# Shaping a minibinder for a ProQ/FinO domain

The target is a ProQ/FinO domain-containing protein from Enterobacterales, and the starting design is a 74-residue minibinder with three helices.

Target sequence: MHPADAVQTLSTHWPGLFAGDQLRPLAIGVMEQLFADAERRALPLSNKVIRRCLKTLTRTETYLSSLTAGVACYNADGSVESLIPPERERAATAKLAWVRADKLKKQAAKTAATDEKKEH

Starting design: NGEEEEEDERDIIDWAMEMAELLLAIAKGGSEEEIRMAIRALERMASRQKNPRARAILMSYAEKAKRLLAAKQQ

Predicted structure:
Amino acid sequence: MHPADAVQTLSTHWPGLFAGDQLRPLAIGVMEQLFADAERRALPLSNKVIRRCLKTLTRTETYLSSLTAGVACYNADGSVESLIPPERERAATAKLAWVRADKLKKQAAKTAATDEKKEH
Amino acid sequence: NGEEEEEDERDIIDWAMEMAELLLAIAKGGSEEEIRMAIRALERMASRQKNPRARAILMSYAEKAKRLLAAKQQ
């Protein structure tokens, strides 16, 4: 799923979670809030689609970089849930390193595949 | 299909584990009040979780956080 598709899907129904196209830092447990709200409002979204959108956006470098200690995190209705504690920033930094390493691995695989085709 | 449902279950379990680990880490670094908040969050998430493996993970971590609380109260 492309990040732009995930932004369009979620921002249509929960604009309070976004600053422009950027997903704001989310409260822990926000996914369950979205499930409950989608059911209550009879939105044309399955829990599976909501989970995939969140997975796509919360694994972006821009999102992970935004999870800084002392920054607000948000409920589905756009209200502040709490401030991000240092433990959450540390977890985000570790995940960001993993995301960057995986991206480099995929780029290396593309280059290797291109070079192999040229040798034939 | 079976591959899509298996991938979906893996995503559910991975999310539950990630959230449980995060909440326990917050509890370990936190005050008695923060430990209680982590316990409530874990139990609330578990009560809403339909997948039995994901629910078991969340409840197991709630028990770990309860042990942290008991240790602080001594």
């Amino acid at each position: 799923m492309h990040p732009a598709d995930a932004v369009q899907t979620l921002s249509t129904h929960w604009p309070g979670l976004f600053a422009g196209d950027q997903l704001r830092p989310l409260a822990i447990g926000v996914m369950e809030q979205l499930f409950a709200d989608a059911e209550r409002r009879a939105l044309p979204l399955s829990n599976k689609v909501i989970r995939r959108c969140l997975k796509t956006l919360t694994r972006t470098e821009t999102y992970l970089s935004s999870l800084t200690a002392g920054v607000a995190c948000y409920n589905a209705d756009g209200s502040v849930e709490s401030l991000i504690p240092p433990e959450r920033e540390r977890a985000a930094t570790a995940k960001l390193a993993w995301v960057r390493a995986d991206k480099l691995k995929k780029q290396a695989a593309k280059t290797a595949a291109t070079d192999e085709k040229k040798e034939h | 299909n079976g591959e899509e449902e298996e991938e979906d279950e893996r995503d559910i379990i991975d999310w539950a584990m990630e959230m449980a680990e995060l909440l326990l880490a917050i509890a370990k670094g936190g005050s008695e009040e923060e430990i209680r908040m982590a316990i409530r969050a874990l139990e609330r998430m578990a009560s809403r979780q339909k997948n039995p493996r994901a629910r078991a993970i969340l409840m197991s971590y709630a028990e770990k956080a309860k042990r942290l609380l008991a240790a602080k109260q001594q």

The binder's first helix supplies most of the contacts. Its E4, D8 and D11 form salt bridges with a basic patch on the target (K48, R51, R52 and K55), and its E18 pairs with target K95. Binder I12 rests against target R51, W15 against target M31, L22 and L23 against target I28, and I26 against target P85. From the second helix, M45 and R48 meet target E32.

All structures and effects of sequence changes described here are computed, not measured. Each variant is made from and compared with the current lead, the best design so far. Replacements always refer to the binder.

## The first helix and the start of the third

Problem: What does I12W/A25R, in the first helix, do to binding?

Solution: The variant is predicted to bind far more weakly and is dropped. I12 lay against target R51 and A25 grazed target E87, but the variant has no reliable placement. Both new side chains are larger, so either might crowd the interface.

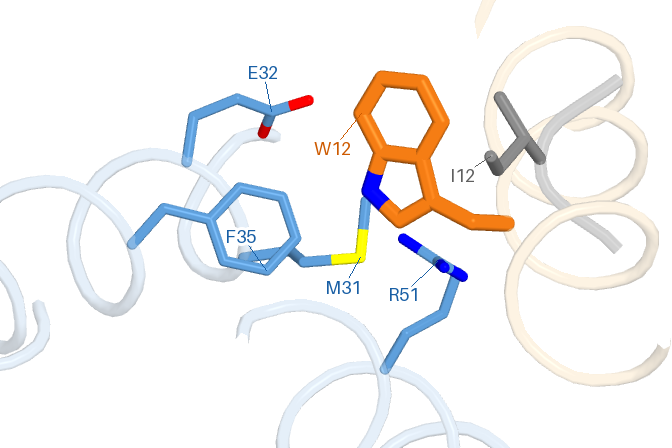
I12W overlaid on the earlier pose near target M31, E32, F35 and R51, with the old side chain gray, the new one orange and target residues blue. Each close-up shows one of several predicted models, with close polar atoms joined by dashes; a bond that most other predictions lack is treated as absent in the text.

Problem: How does P52K, in the third helix, compare?

Solution: Predicted binding is essentially unchanged, and the lead stays. Neither proline nor lysine makes steady contact with the target, so the added charge apparently has no partner.

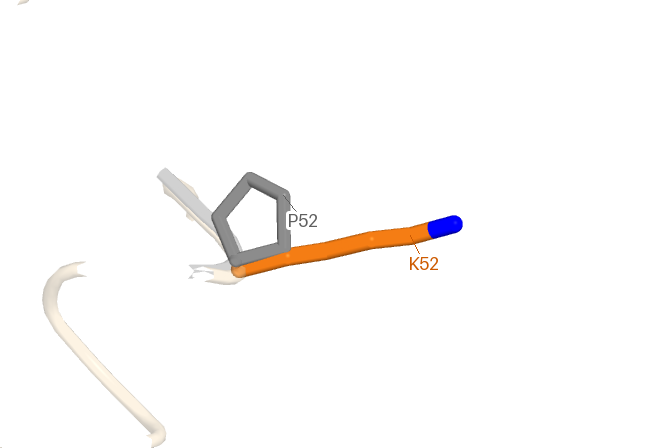
P52K, with no target residue close enough to draw.

Problem: What follows from E4Q/I12S, in the first helix?

Solution: This pair is predicted to bind much more weakly and is set aside. No dependable pose emerges. Glutamine lacks the charge that paired E4 with target K48 and R52, while serine offers little of I12's nonpolar surface to target R51. Either loss could matter.

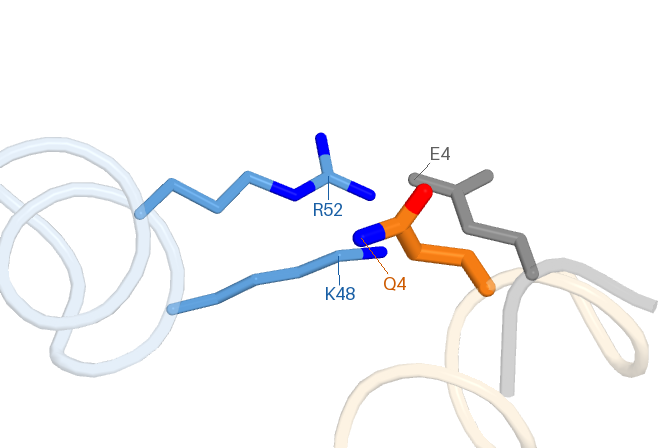
E4Q overlaid on the earlier pose beside target K48 and R52.

Problem: How does L22Y, farther along that helix, fare?

Solution: It is predicted to bind far more weakly and is not kept. Leucine nestled against target I28 and R88, whereas the tyrosine variant cannot be placed with confidence. A broad, rigid ring may fit this space poorly.

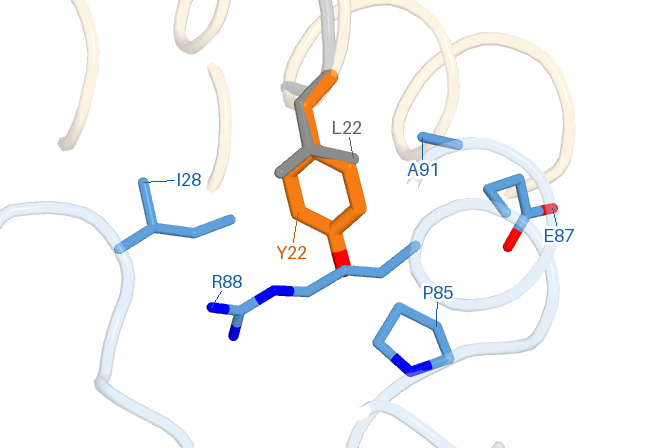
L22Y overlaid on the earlier pose among target I28, P85, E87, R88 and A91.

Problem: What is the effect of E18G, in the middle of the first helix?

Solution: Much weaker binding is predicted, so the lead stands. E18 formed a salt bridge with target K95, and with glycine the pose becomes uncertain. Glycine both removes the charge and tends to loosen helices, and either could be responsible.

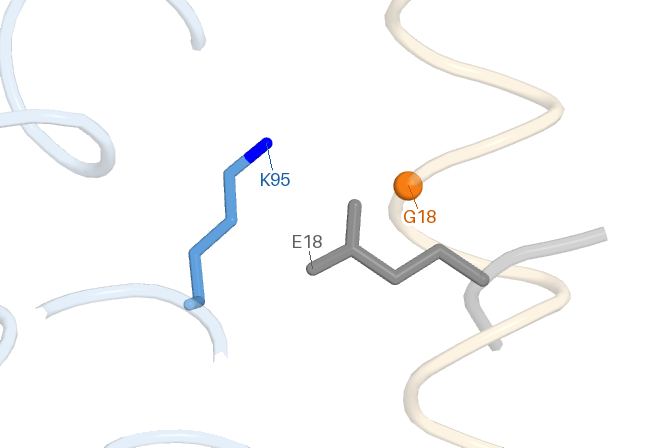
E18G near target K95.

Problem: What about E4M/I26V, at opposite ends of that helix?

Solution: The variant is predicted to bind far more weakly and is discarded, with no trustworthy pose to inspect. Methionine cannot reproduce E4's salt bridges to target K48 and R52, and valine has one carbon fewer than isoleucine to offer target P85. Their effects cannot be separated.

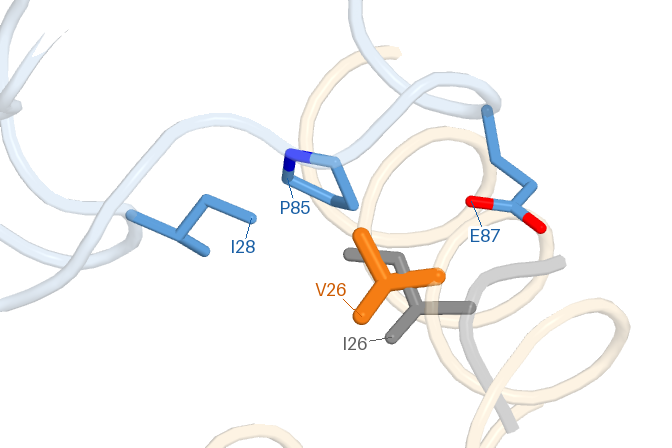
I26V near target I28, P85 and E87.

Problem: How does L22M/G29V, also in the first helix, compare?

Solution: It too is predicted to bind much more weakly and is left behind. Its position on the target is unresolved. Methionine lacks the branched shape that L22 set against target I28 and R88, and valine adds bulk where G29 skimmed target E87. Either might disturb the fit.

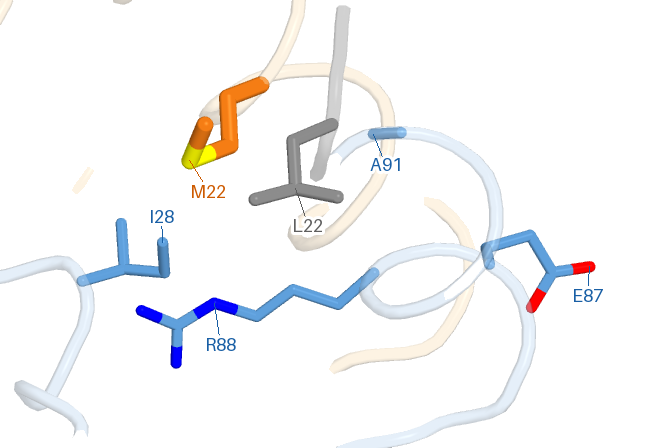
L22M among target I28, E87, R88 and A91.

Problem: What happens with W15I/G29I in the same helix?

Solution: The pair is predicted to bind far more weakly, and the lead remains. No convincing pose appears. The broad ring that covered target M31 is gone, and a branched side chain replaces glycine near target E87. Neither replacement can be singled out.

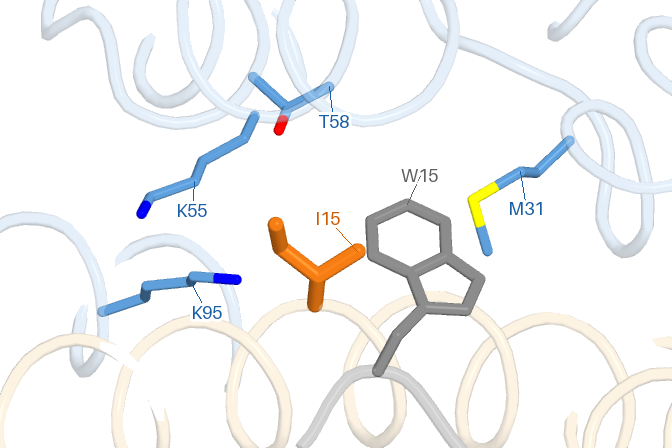
W15I near target M31, K55, T58 and K95.

Problem: What does E4N do near the binder's N-terminus?

Solution: This variant is predicted to bind more weakly and is not adopted. Glutamate paired with target K48 and R52, but the shorter, neutral asparagine holds no steady contact, and the pose shifts. The acid plausibly helps position the starting design.

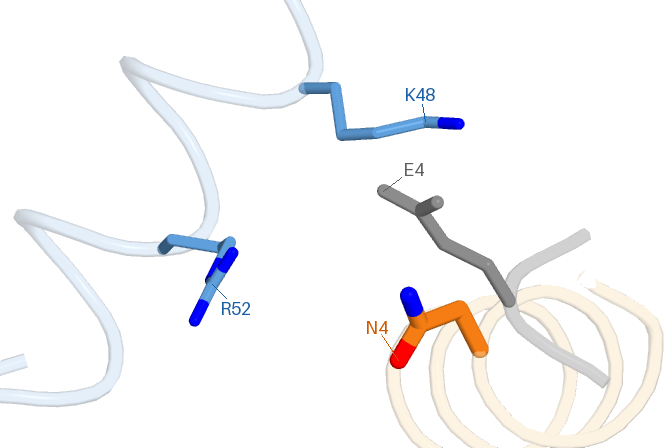
E4N near target K48 and R52.

## Around the target's I28, E32 and E87

Problem: How does M19Q/A41K, spanning the first and second helices, fare?

Solution: It is predicted to bind far more tightly and becomes the current lead. A41 had no steady contact, whereas K41 forms a hydrogen bond to the backbone of target I28 and a salt bridge with target E81. Lysine's length and charged tip suit both partners. M19 brushed target I28, and Q19 brushes target I28 and G29. The contacts point toward K41, but neither replacement is tested alone.

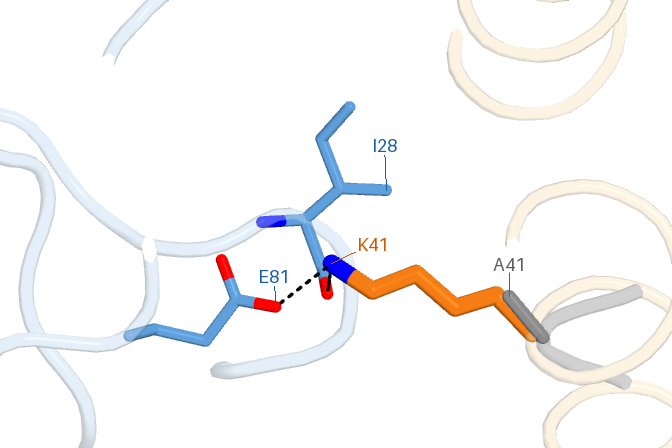
A41K with target I28 and E81.

Problem: What does L58Y, in the third helix, do to this lead?

Solution: It is predicted to bind about as tightly and is not retained. Leucine had no steady contact, and tyrosine only grazes target E32. Binder M45 also settles against target G29, but these additions seem too small to matter.

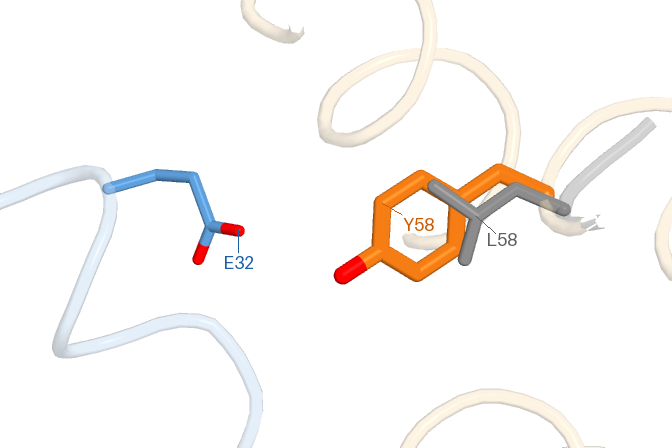
L58Y near target E32.

Problem: What is the effect of the charge reversal E34R, in the second helix?

Solution: Predicted binding hardly moves, so the lead stays. Glutamate lightly touched target P85, while arginine forms a salt bridge with target E87, and binder M45 again meets target G29. An exposed charge pair competes with water, which may explain the lack of gain.

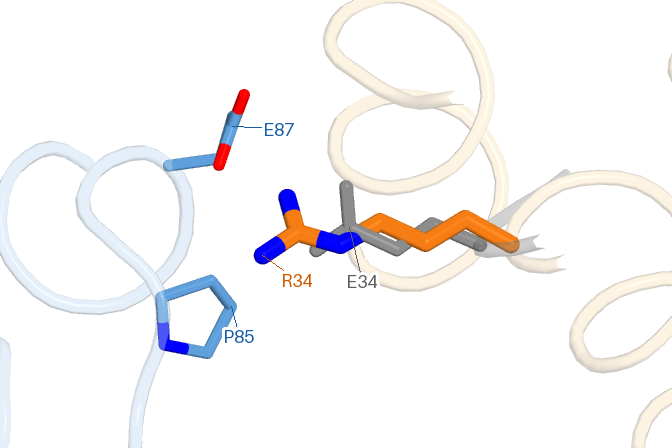
E34R near target P85 and E87.

Problem: How does L22F, back in the first helix, compare?

Solution: The variant is predicted to bind far more weakly and is dropped. Phenylalanine keeps leucine's contact with target I28 but trades target R88 for A91, while binder W15 gains contact with target L54. Together with the tyrosine and methionine variants, this suggests that leucine's particular shape matters here.

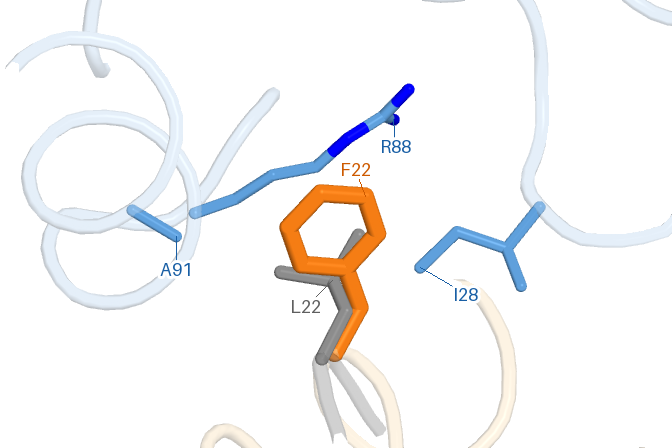
L22F among target I28, R88 and A91.

Problem: What follows from R48Y, in the second helix?

Solution: It is predicted to bind more tightly and becomes the current lead, with M19Q/A41K retained. Arginine lay against target E32, and tyrosine keeps that contact while adding target F35, a natural partner for an aromatic ring. Binder D8 also moves its salt bridge from target R51 to target K48 and R52, so the gain may not be wholly local.

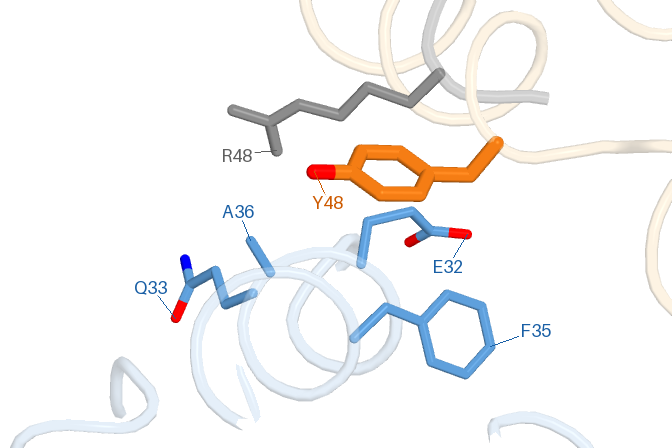
R48Y near target E32, Q33, F35 and A36.

Problem: What does G29K/L58Y, in the first and third helices, do?

Solution: No real change in binding is predicted, and the pair is not kept. K29 lies against target E87, which glycine only skimmed, and Y58 gains packing and a hydrogen bond with target E32. Binder D8 and D11 pair with target R51, and D11 leans on target K55. However, M45 loses target I28 and Y48 loses target F35, so gains and losses may cancel.

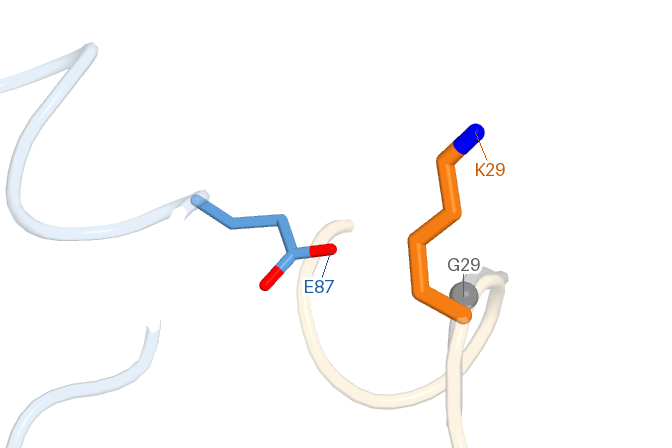
G29K beside target E87.

Problem: How does L58Y fare alone, now that the lead carries Y48?

Solution: It is predicted to bind about equally well, leaving the lead in place. Unlike leucine, Y58 rests against target E32 and hydrogen-bonds to it. Binder D8, D11 and Q19 gain contacts with target R51, K55 and I28, respectively. The same M45 and Y48 contacts disappear, tying that trade to L58Y.

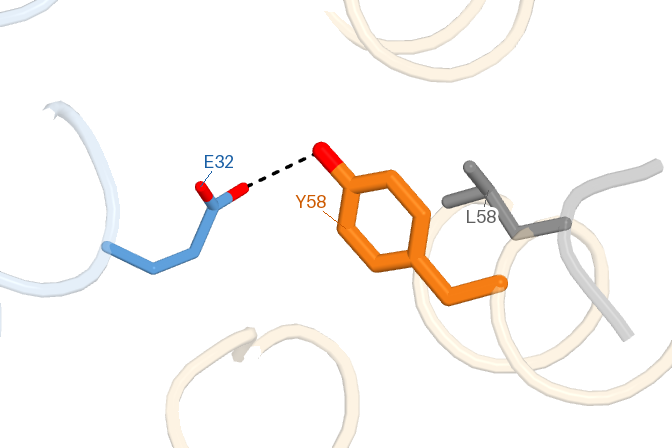
L58Y beside target E32.

Problem: What about M37R/L58Y, in the second and third helices?

Solution: Predicted binding stays level, and the variant is not adopted. Neither methionine nor arginine at position 37 holds a contact with the target. Y58 again hydrogen-bonds to target E32, with the same gains and losses elsewhere, so the arginine appears to add nothing.

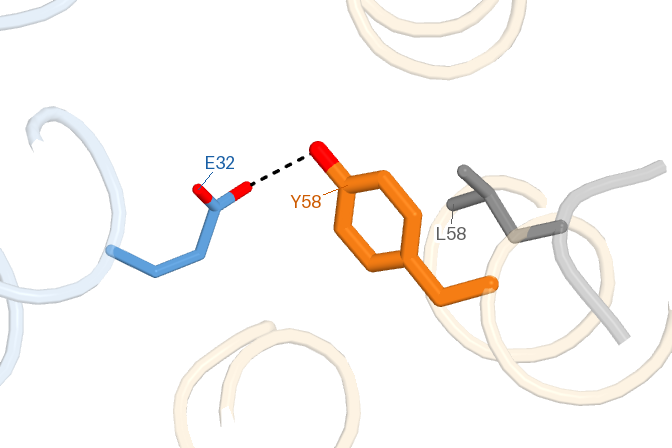
L58Y, from the M37R/L58Y variant, beside target E32.

## What the target wants

The best design carries M19Q/A41K/R48Y. It has a confidently modelled interface and is predicted to bind far more tightly than the starting design.

Final design: NGEEEEEDERDIIDWAMEQAELLLAIAKGGSEEEIRMAIRKLERMASYQKNPRARAILMSYAEKAKRLLAAKQQ

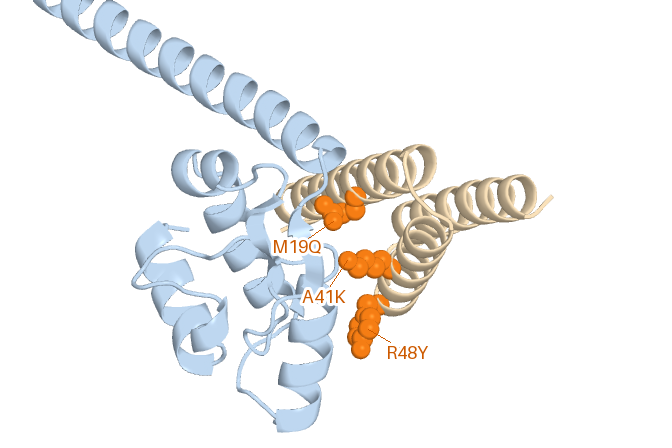
The final complex, with the target pale blue, the binder pale orange and side chains that differ from the start shown as orange spheres.

The predictions favor acidic binder residues facing the target's basic ones: D8 and D11 at target K48, R52 and K55, and E18 at target K95. E4 helps the starting design, though it is not among the final steady contacts. Nonpolar packing comes from binder I12, W15, L22, L23, A25, I26 and M45, with the best-supported preference being leucine at 22, against target I28 and R88.

On the second helix, the predictions favor a lysine at 41 reaching target E81 and the I28 backbone, tested only alongside Q19, and a tyrosine at 48 against target E32 and F35.

They argue against aromatic rings at binder position 22, glycine at 18 and asparagine at 4. Replacements at 12, 15, 25 and 26 call for caution, although each is tried only as part of a pair. Extra contacts from positions 29, 34 and 58 bring no clear predicted gain, so a new salt bridge or hydrogen bond does not by itself make a better design.